Client: A tyrosine stands out among the lysines and small residues along one helix of ribosome-binding factor A from Ezakiella. That helix is the site for a nanobody, and here are the sequences.

Target: MDRRRQERINAEIKKVIAGALRDMKDPNVSSLTSVTEVSITNDLSFCDVKFSILGNNKEKNKIIETLKNAEGYFKTKIAKSISIRQVPELRIMLDDSIEYADHINSILKTLNIKHNDDNPLDEIEDYSNGEKYQNDDDFGRE

Starting nanobody: QVQLVESGGGLVQAEGSLRLSCLVSGDTDMDALMGWYRQAPGKQREFVARIITERYIKYADSVRGRFTISKDNSKKTLYLQMGSLQPEDTAVYYCRLQDYRDYWGQGTQVTVSS

Co-folded model of the target and the binder:
């Protein structure tokens, strides 16, 4: 399968999974979760699906397990929506790249709070130093 | 709550045919991923066939061409039509339904005599 067709299939699967999330009857799952990456193998045997989940580590763990247990539900949605040779097995995983972005946003928000609550003299901050994300937080769930 | 009840098993001569049924009761979407599995004495449960839609059916190599999986949504029933049965097909056959959770039936015995 060429790269252009593979990219189109990835986009179609991503769209289907996003819609399936919204149709789930647990609105906490659907409101806290976004599909961020879909990557199908060339032979259509496997499809990696990454989800970004808002919340603390306990909430993320609960939601990702719910999504993994719902693999059959997502495969059914793919089967009904996309004309492909076979429906792949789904490898469902957490995307922590948004956690990095949220970490940076949290640092920026802390700096705004320092400006509002304290003098701006405390503007020595990570975002002016750091393209580098500071360490894993409290937990290495991956 | 979802329940799956298999029926249609029994004793059949080699080269014979059987039709297994799996009645689905409870609140579930019949478009869910469903399948048949089997377990012979002393062996692990093995995949036989699965269906999502009529376009997406998969068979184990050992049964391809001899078995046909289908479902009738109006009767809430999954079927396995088994033809050209051999003694190696002797097993307990289980129905499976996968949606948000994984559901199994209690199984039905198929015995193929030589």
């Amino acid at each position: 399968m060429d790269r252009r067709r593979q990219e189109r299939i990835n986009a179609e699967i991503k769209k289907v999974i996003a819609g399936a999330l919204r149709d789930m009857k647990d609105p906490n799952v659907s409101s806290l979760t976004s599909v961020t990456e879909v990557s199908i193998t060339n032979d259509l045997s496997f499809c990696d699906v990454k989800f970004s989940i808002l919340g603390n580590n306990k909430e993320k763990n609960k939601i990702i397990e719910t999504l993994k247990n719902a693999e059959g539900y997502f495969k059914t949605k793919i089967a009904k929506s996309i004309s492909i040779r076979q429906v792949p097995e789904l490898r469902i995983m957490l995307d922590d790249s948004i956690e990095y972005a949220d970490h940076i946003n949290s640092i920026l928000k802390t700096l705004n709070i320092k400006h509002n609550d304290d003098n701006p003299l405390d503007e020595i901050e990570d975002y002016s130093n750091g393209e580098k994300y500071q360490n894993d937080d409290d937990f290495g769930r991956e | 709550q979802v329940q799956l009840v298999e029926s249609g098993g029994g004793l059949v001569q080699a080269e014979g045919s059987l039709r297994l049924s799996c009645l689905v009761s409870g609140d579930t979407d019949m478009d869910a991923l469903m399948g048949w599995y089997r377990q012979a004495p002393g062996k692990q449960r093995e995949f036989v066939a699965r269906i999502i839609t009529e376009r997406y059916i998969k068979y184990a190599d050992s049964v391809r061409g001899r078995f046909t999986i289908s479902k009738d949504n109006s009767k809430k029933t999954l079927y396995l039509q088994m033809g050209s049965l051999q003694p190696e097909d002797t097993a307990v056959y289980y129905c499976r339904l996968q949606d948000y959770r994984d559901y199994w039936g209690q199984g039905t015995q198929v015995t193929v005599s030589s």

Consultant: The tyrosine is the target's Y73, numbering each chain sequentially rather than by an antibody scheme. Every structure and binding effect here is inferred by computation, not observed. Each round is compared with the baseline, the best design so far.

Client: What does the nanobody mutation R50→A do in round one?

Consultant: It is predicted to impair binding severely. The binder's R50, in CDR2, forms a salt bridge with the target's E89, though it also lies near the like-charged K75. With alanine, no reliable bound arrangement emerges, suggesting that the arginine's charge or bulk is worth that repulsion.

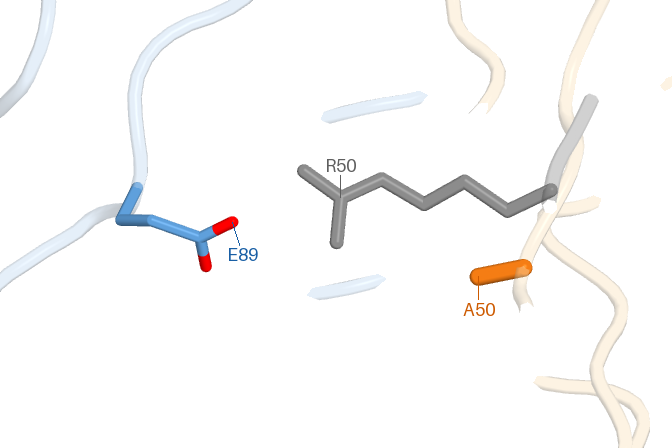
R50→A beside the target's E89, with the old side chain gray, the new one orange and target residues blue. The close-ups each come from a single predicted structure, whose polar contacts are dashed; the text counts only contacts that most of the models share.

Client: And R55→Q, farther along CDR2?

Consultant: Predicted binding is essentially unchanged, so the baseline stays. The arginine only brushes the target's S83 and I84, and glutamine makes no lasting contact. A positive charge seems dispensable here.

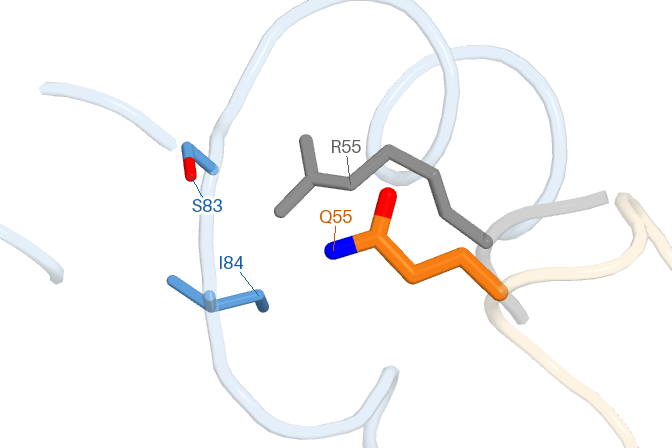
R55→Q near the target's S83 and I84.

Client: What about R55→L?

Consultant: Leucine is predicted to impair binding. The light touch on the target's S83 and I84 gives way to an uncertain placement of the nanobody. Since glutamine is tolerated, this peripheral position may prefer a polar side chain that is comfortable in water.

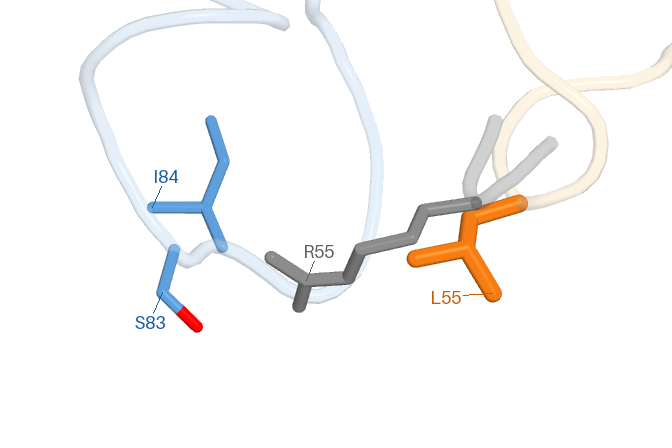
R55→L with the target's S83 and I84.

Client: Round four is I52→L, also in CDR2.

Consultant: The prediction is a large impairment of binding. The isoleucine nestles against the target's K75, T76, A79 and V87, while the leucine variant has no convincing docked position. The two are isomers that branch at different carbons, so shape probably matters more than hydrophobicity alone.

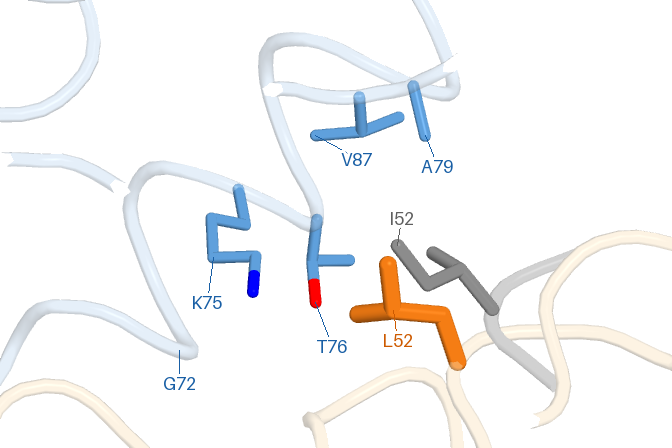
I52→L among the target's G72, K75, T76, A79 and V87.

Client: How does Y100→V fare in CDR3?

Consultant: It is predicted to improve binding and becomes the baseline. Both side chains rest against the target's M24 and Y73, so the contacts alone don't explain the gain. A compact aliphatic group may sit more easily on that hydrophobic patch than a large ring.

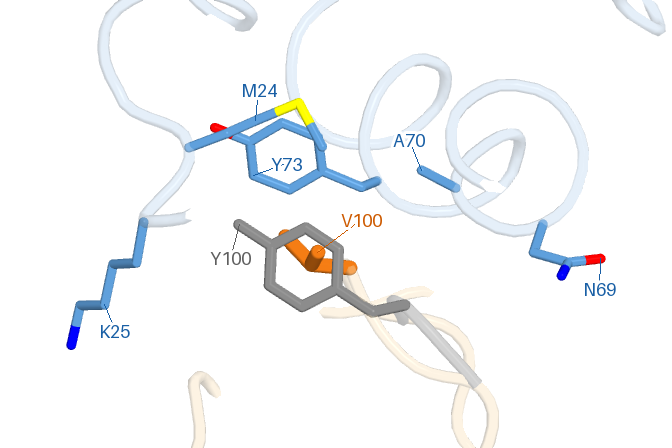
Y100→V with the target's M24, K25, N69, A70 and Y73.

Client: With V100 in place, what comes of I52→L plus R55→Q?

Consultant: Together they are predicted to impair binding sharply. In this baseline, the binder's I52 lies against the target's K75, T76 and A79, and its R55 hydrogen-bonds to the target's I84 backbone. The variant cannot be placed with confidence. The earlier single mutations make leucine the likelier cause.

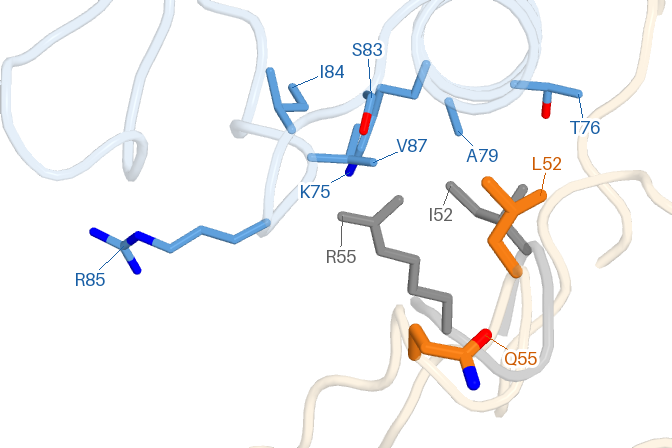
I52→L and R55→Q near the target's K75, T76, A79, S83, I84, R85 and V87.

Client: And I52→R with R55→V?

Consultant: Binding is predicted to be greatly impaired, with no dependable complex. Arginine would bring a positive charge near the target's K75, where isoleucine fits, and valine's side chain cannot supply the hydrogen bond to the target's I84. Either could be responsible.

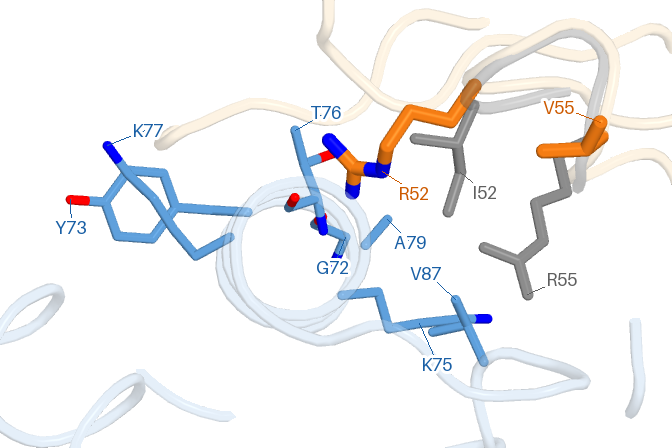
I52→R and R55→V laid onto the earlier design's pose, with the target's G72, Y73, K75, T76, K77, A79 and V87.

Client: Round eight is Y56→S, still in CDR2.

Consultant: Serine is predicted to impair binding. The tyrosine covers the target's A79, Q86 and V87 and hydrogen-bonds to the backbone of I84, whereas serine merely grazes V87. The nanobody shifts, and its R50 loses the salt bridge to the target's E89. A hydroxyl without the ring apparently lacks the reach.

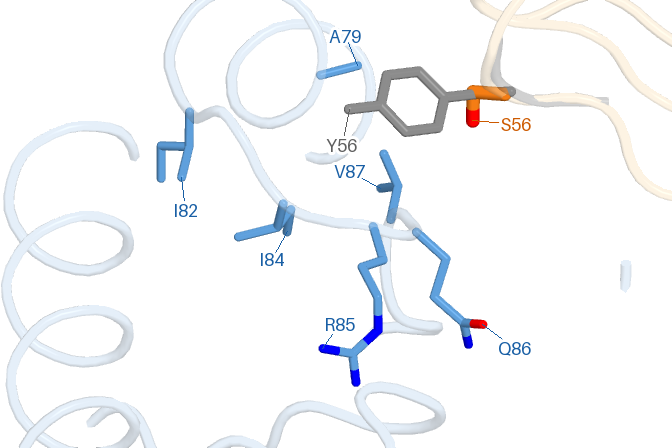
Y56→S with the target's A79, I82, I84, R85, Q86 and V87.

Client: What about Y56→N?

Consultant: This too is expected to impair binding. Asparagine keeps contact with the target's V87 but gives up A79, Q86 and the I84 hydrogen bond. As the nanobody moves, its V100 also leaves the target's M24, so the effect extends across the interface.

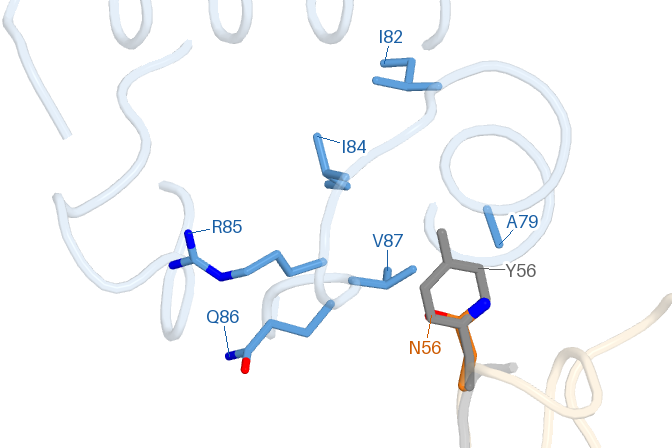
Y56→N beside the target's A79, I82, I84, R85, Q86 and V87.

Client: Next come L33→R in CDR1 and R55→Y.

Consultant: A major impairment of binding is predicted. The binder's L33 sits against the target's G72 and K75, with a backbone hydrogen bond to T76, and its R55 bonds to the target's I84 backbone. The variant finds no trustworthy position. Charge near K75 or a ring at binder position 55 might be the trouble, but the pair doesn't separate them.

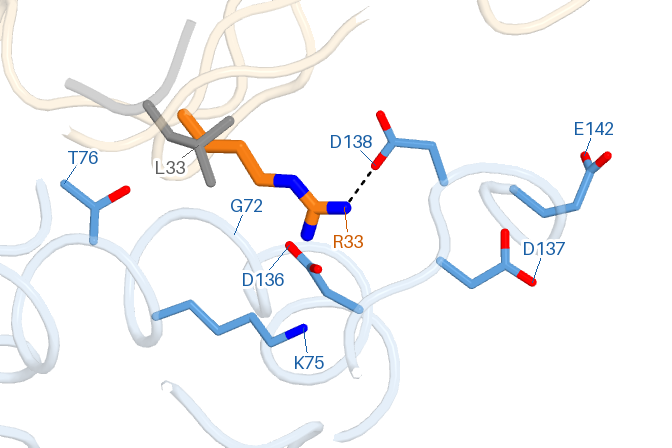
L33→R with the target's G72, K75, T76, D136, D137, D138 and E142.

Client: How does Y56→L compare with the baseline?

Consultant: It is predicted to impair binding drastically, leaving the complex uncertain. Leucine is hydrophobic, but it offers neither a flat ring for the target's A79, Q86 and V87 nor a hydroxyl for I84. Tyrosine's value plausibly lies in combining the two.

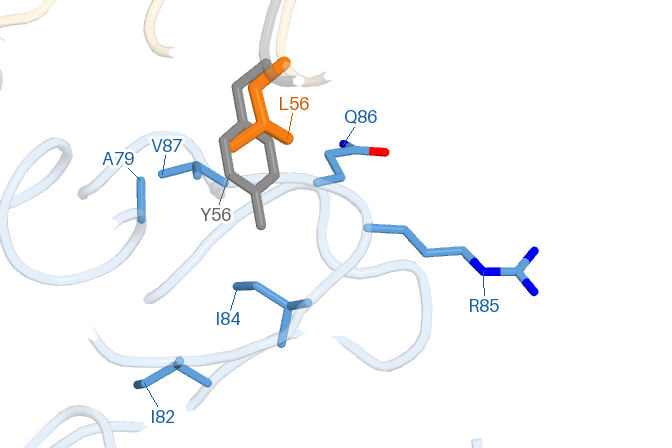
Y56→L among the target's A79, I82, I84, R85, Q86 and V87.

Client: Round twelve is M34→L in CDR1.

Consultant: This mutation is predicted to improve binding and joins V100 in the baseline. Neither residue steadily touches the target, but the nanobody repositions. Its T53 meets the target's A79 as its I52 leaves that residue, and its D31 loses a salt bridge to the target's K80. Those exchanges don't clearly explain the gain, which may come from packing inside the nanobody.

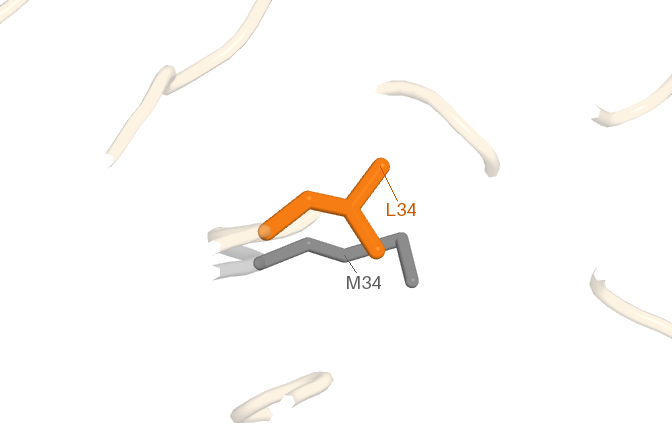
M34→L, with no target residue close enough to be drawn.

Client: What does R55→F do on that background?

Consultant: Phenylalanine is predicted to impair binding heavily. Here the arginine just skims the target's A79 and I84; the ring makes no stable contact, and the nanobody shifts. So little lost contact hardly accounts for the effect, though it fits a dislike of hydrophobic groups at this position.

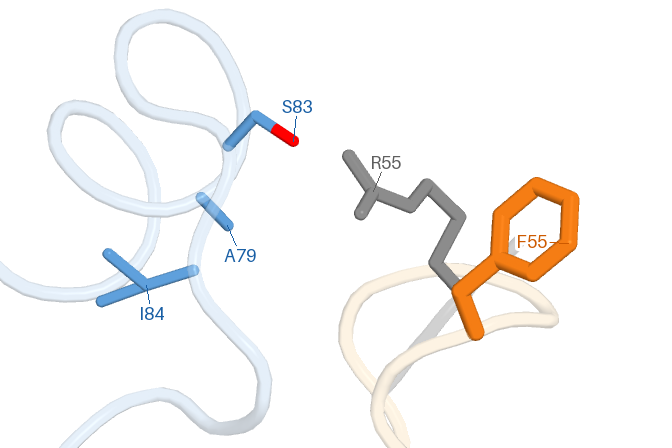
R55→F near the target's A79, S83 and I84.

Client: And A32→F in CDR1, together with Y56→R?

Consultant: The pair is predicted to impair binding severely, and no credible complex forms. The binder's A32 only grazes the target's T76, so a ring there might crowd the loop. Arginine displaces the tyrosine that spans the target's A79, Q86 and V87 and bonds to I84. Earlier substitutions make that loss suspect, but neither mutation is isolated.

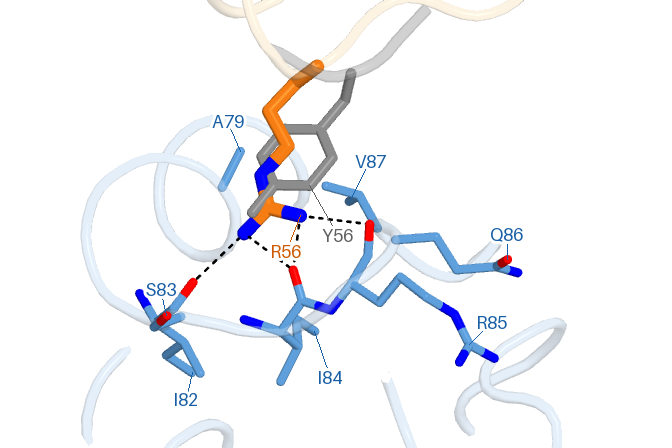
Y56→R with the target's A79, I82, S83, I84, R85, Q86 and V87.

Client: What about A32→V alone?

Consultant: It leaves predicted binding about level and isn't kept. Valine, like alanine, lightly touches the target's T76. The nanobody shifts, its D31 replaces its D29 as salt-bridge partner of the target's K80, and its T53 leaves the target's A79. These changes seem to balance out.

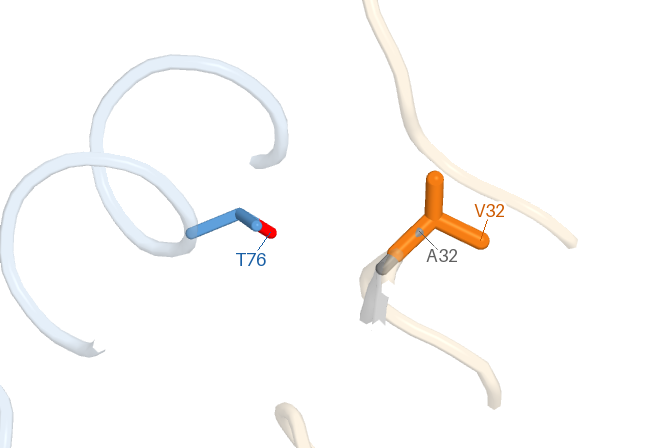
A32→V beside the target's T76.

Client: Round sixteen pairs Q98→N with R101→G in CDR3.

Consultant: They are predicted to improve binding, and both enter the baseline. The glutamine only brushes the target's G72 and Y73, while the shorter asparagine settles against G72 and hydrogen-bonds to the backbones of N69 and G72. The arginine has no steady contact, and glycine just reaches the target's N69.

Elsewhere, the binder's D31 regains its salt bridge to the target's K80, and the binder's T53 moves from A79 to K80, although its L33 loses the backbone bond to the target's T76. Asparagine's bonds are an appealing explanation, but glycine may let the loop approach, so neither gets sole credit.

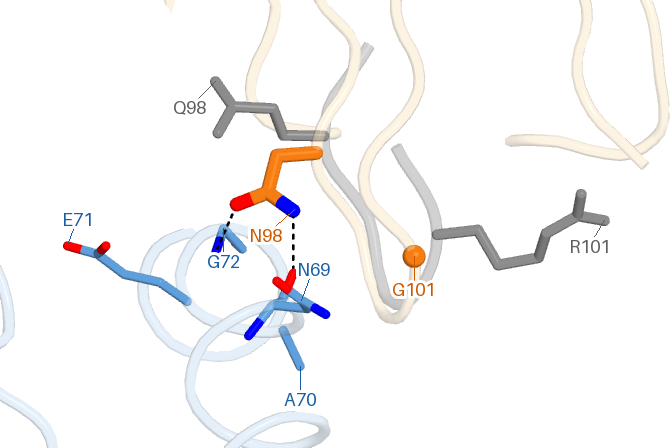
Q98→N and R101→G with the target's N69, A70, E71 and G72.

Client: And V100→L?

Consultant: No appreciable change in binding is predicted, so valine stays. Leucine leans on the same target residues, M24 and Y73, suggesting that this patch accepts either aliphatic shape.

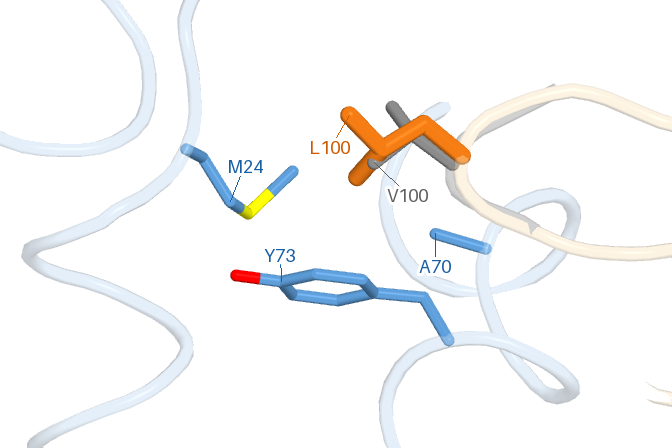
V100→L with the target's M24, A70 and Y73.

Client: Which design comes out best overall?

Consultant: The one from round sixteen, carrying M34→L, Q98→N, Y100→V and R101→G. Together these are predicted to improve binding greatly over the start, with a confidently modelled interface.

Final nanobody: QVQLVESGGGLVQAEGSLRLSCLVSGDTDMDALLGWYRQAPGKQREFVARIITERYIKYADSVRGRFTISKDNSKKTLYLQMGSLQPEDTAVYYCRLNDVGDYWGQGTQVTVSS

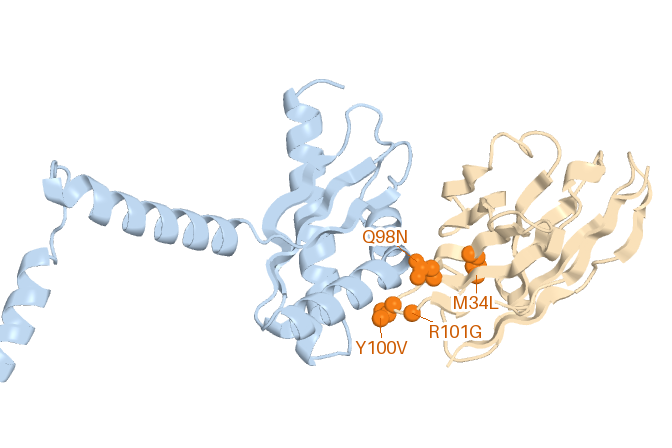
The whole final complex, with the target pale blue, the binder pale orange and side chains that differ from the start as orange spheres.

Client: So what does this target want from a binder?

Consultant: The predictions favor a closely fitted CDR2, with the binder's I52 against the target's K75, T76 and V87, and its Y56 covering A79, Q86 and V87 while bonding to the I84 backbone. In CDR3, they favor valine or leucine at 100 for the target's M24 and Y73, and N98, paired with G101, for the backbone of N69 and G72. The binder's L33 rests on the target's G72 and K75, while L34 appears to help indirectly.

Complementary charges surround these contacts: the binder's D29 and D31 meet the target's K80, and its K58 meets the target's E89. The binder's R50 no longer makes that E89 bridge in the final model, but its earlier replacement by alanine argues for keeping it. The predictions also counsel against reshaping the binder's I52, even to leucine, giving up its Y56, or putting hydrophobic side chains at position 55, where arginine or glutamine suits.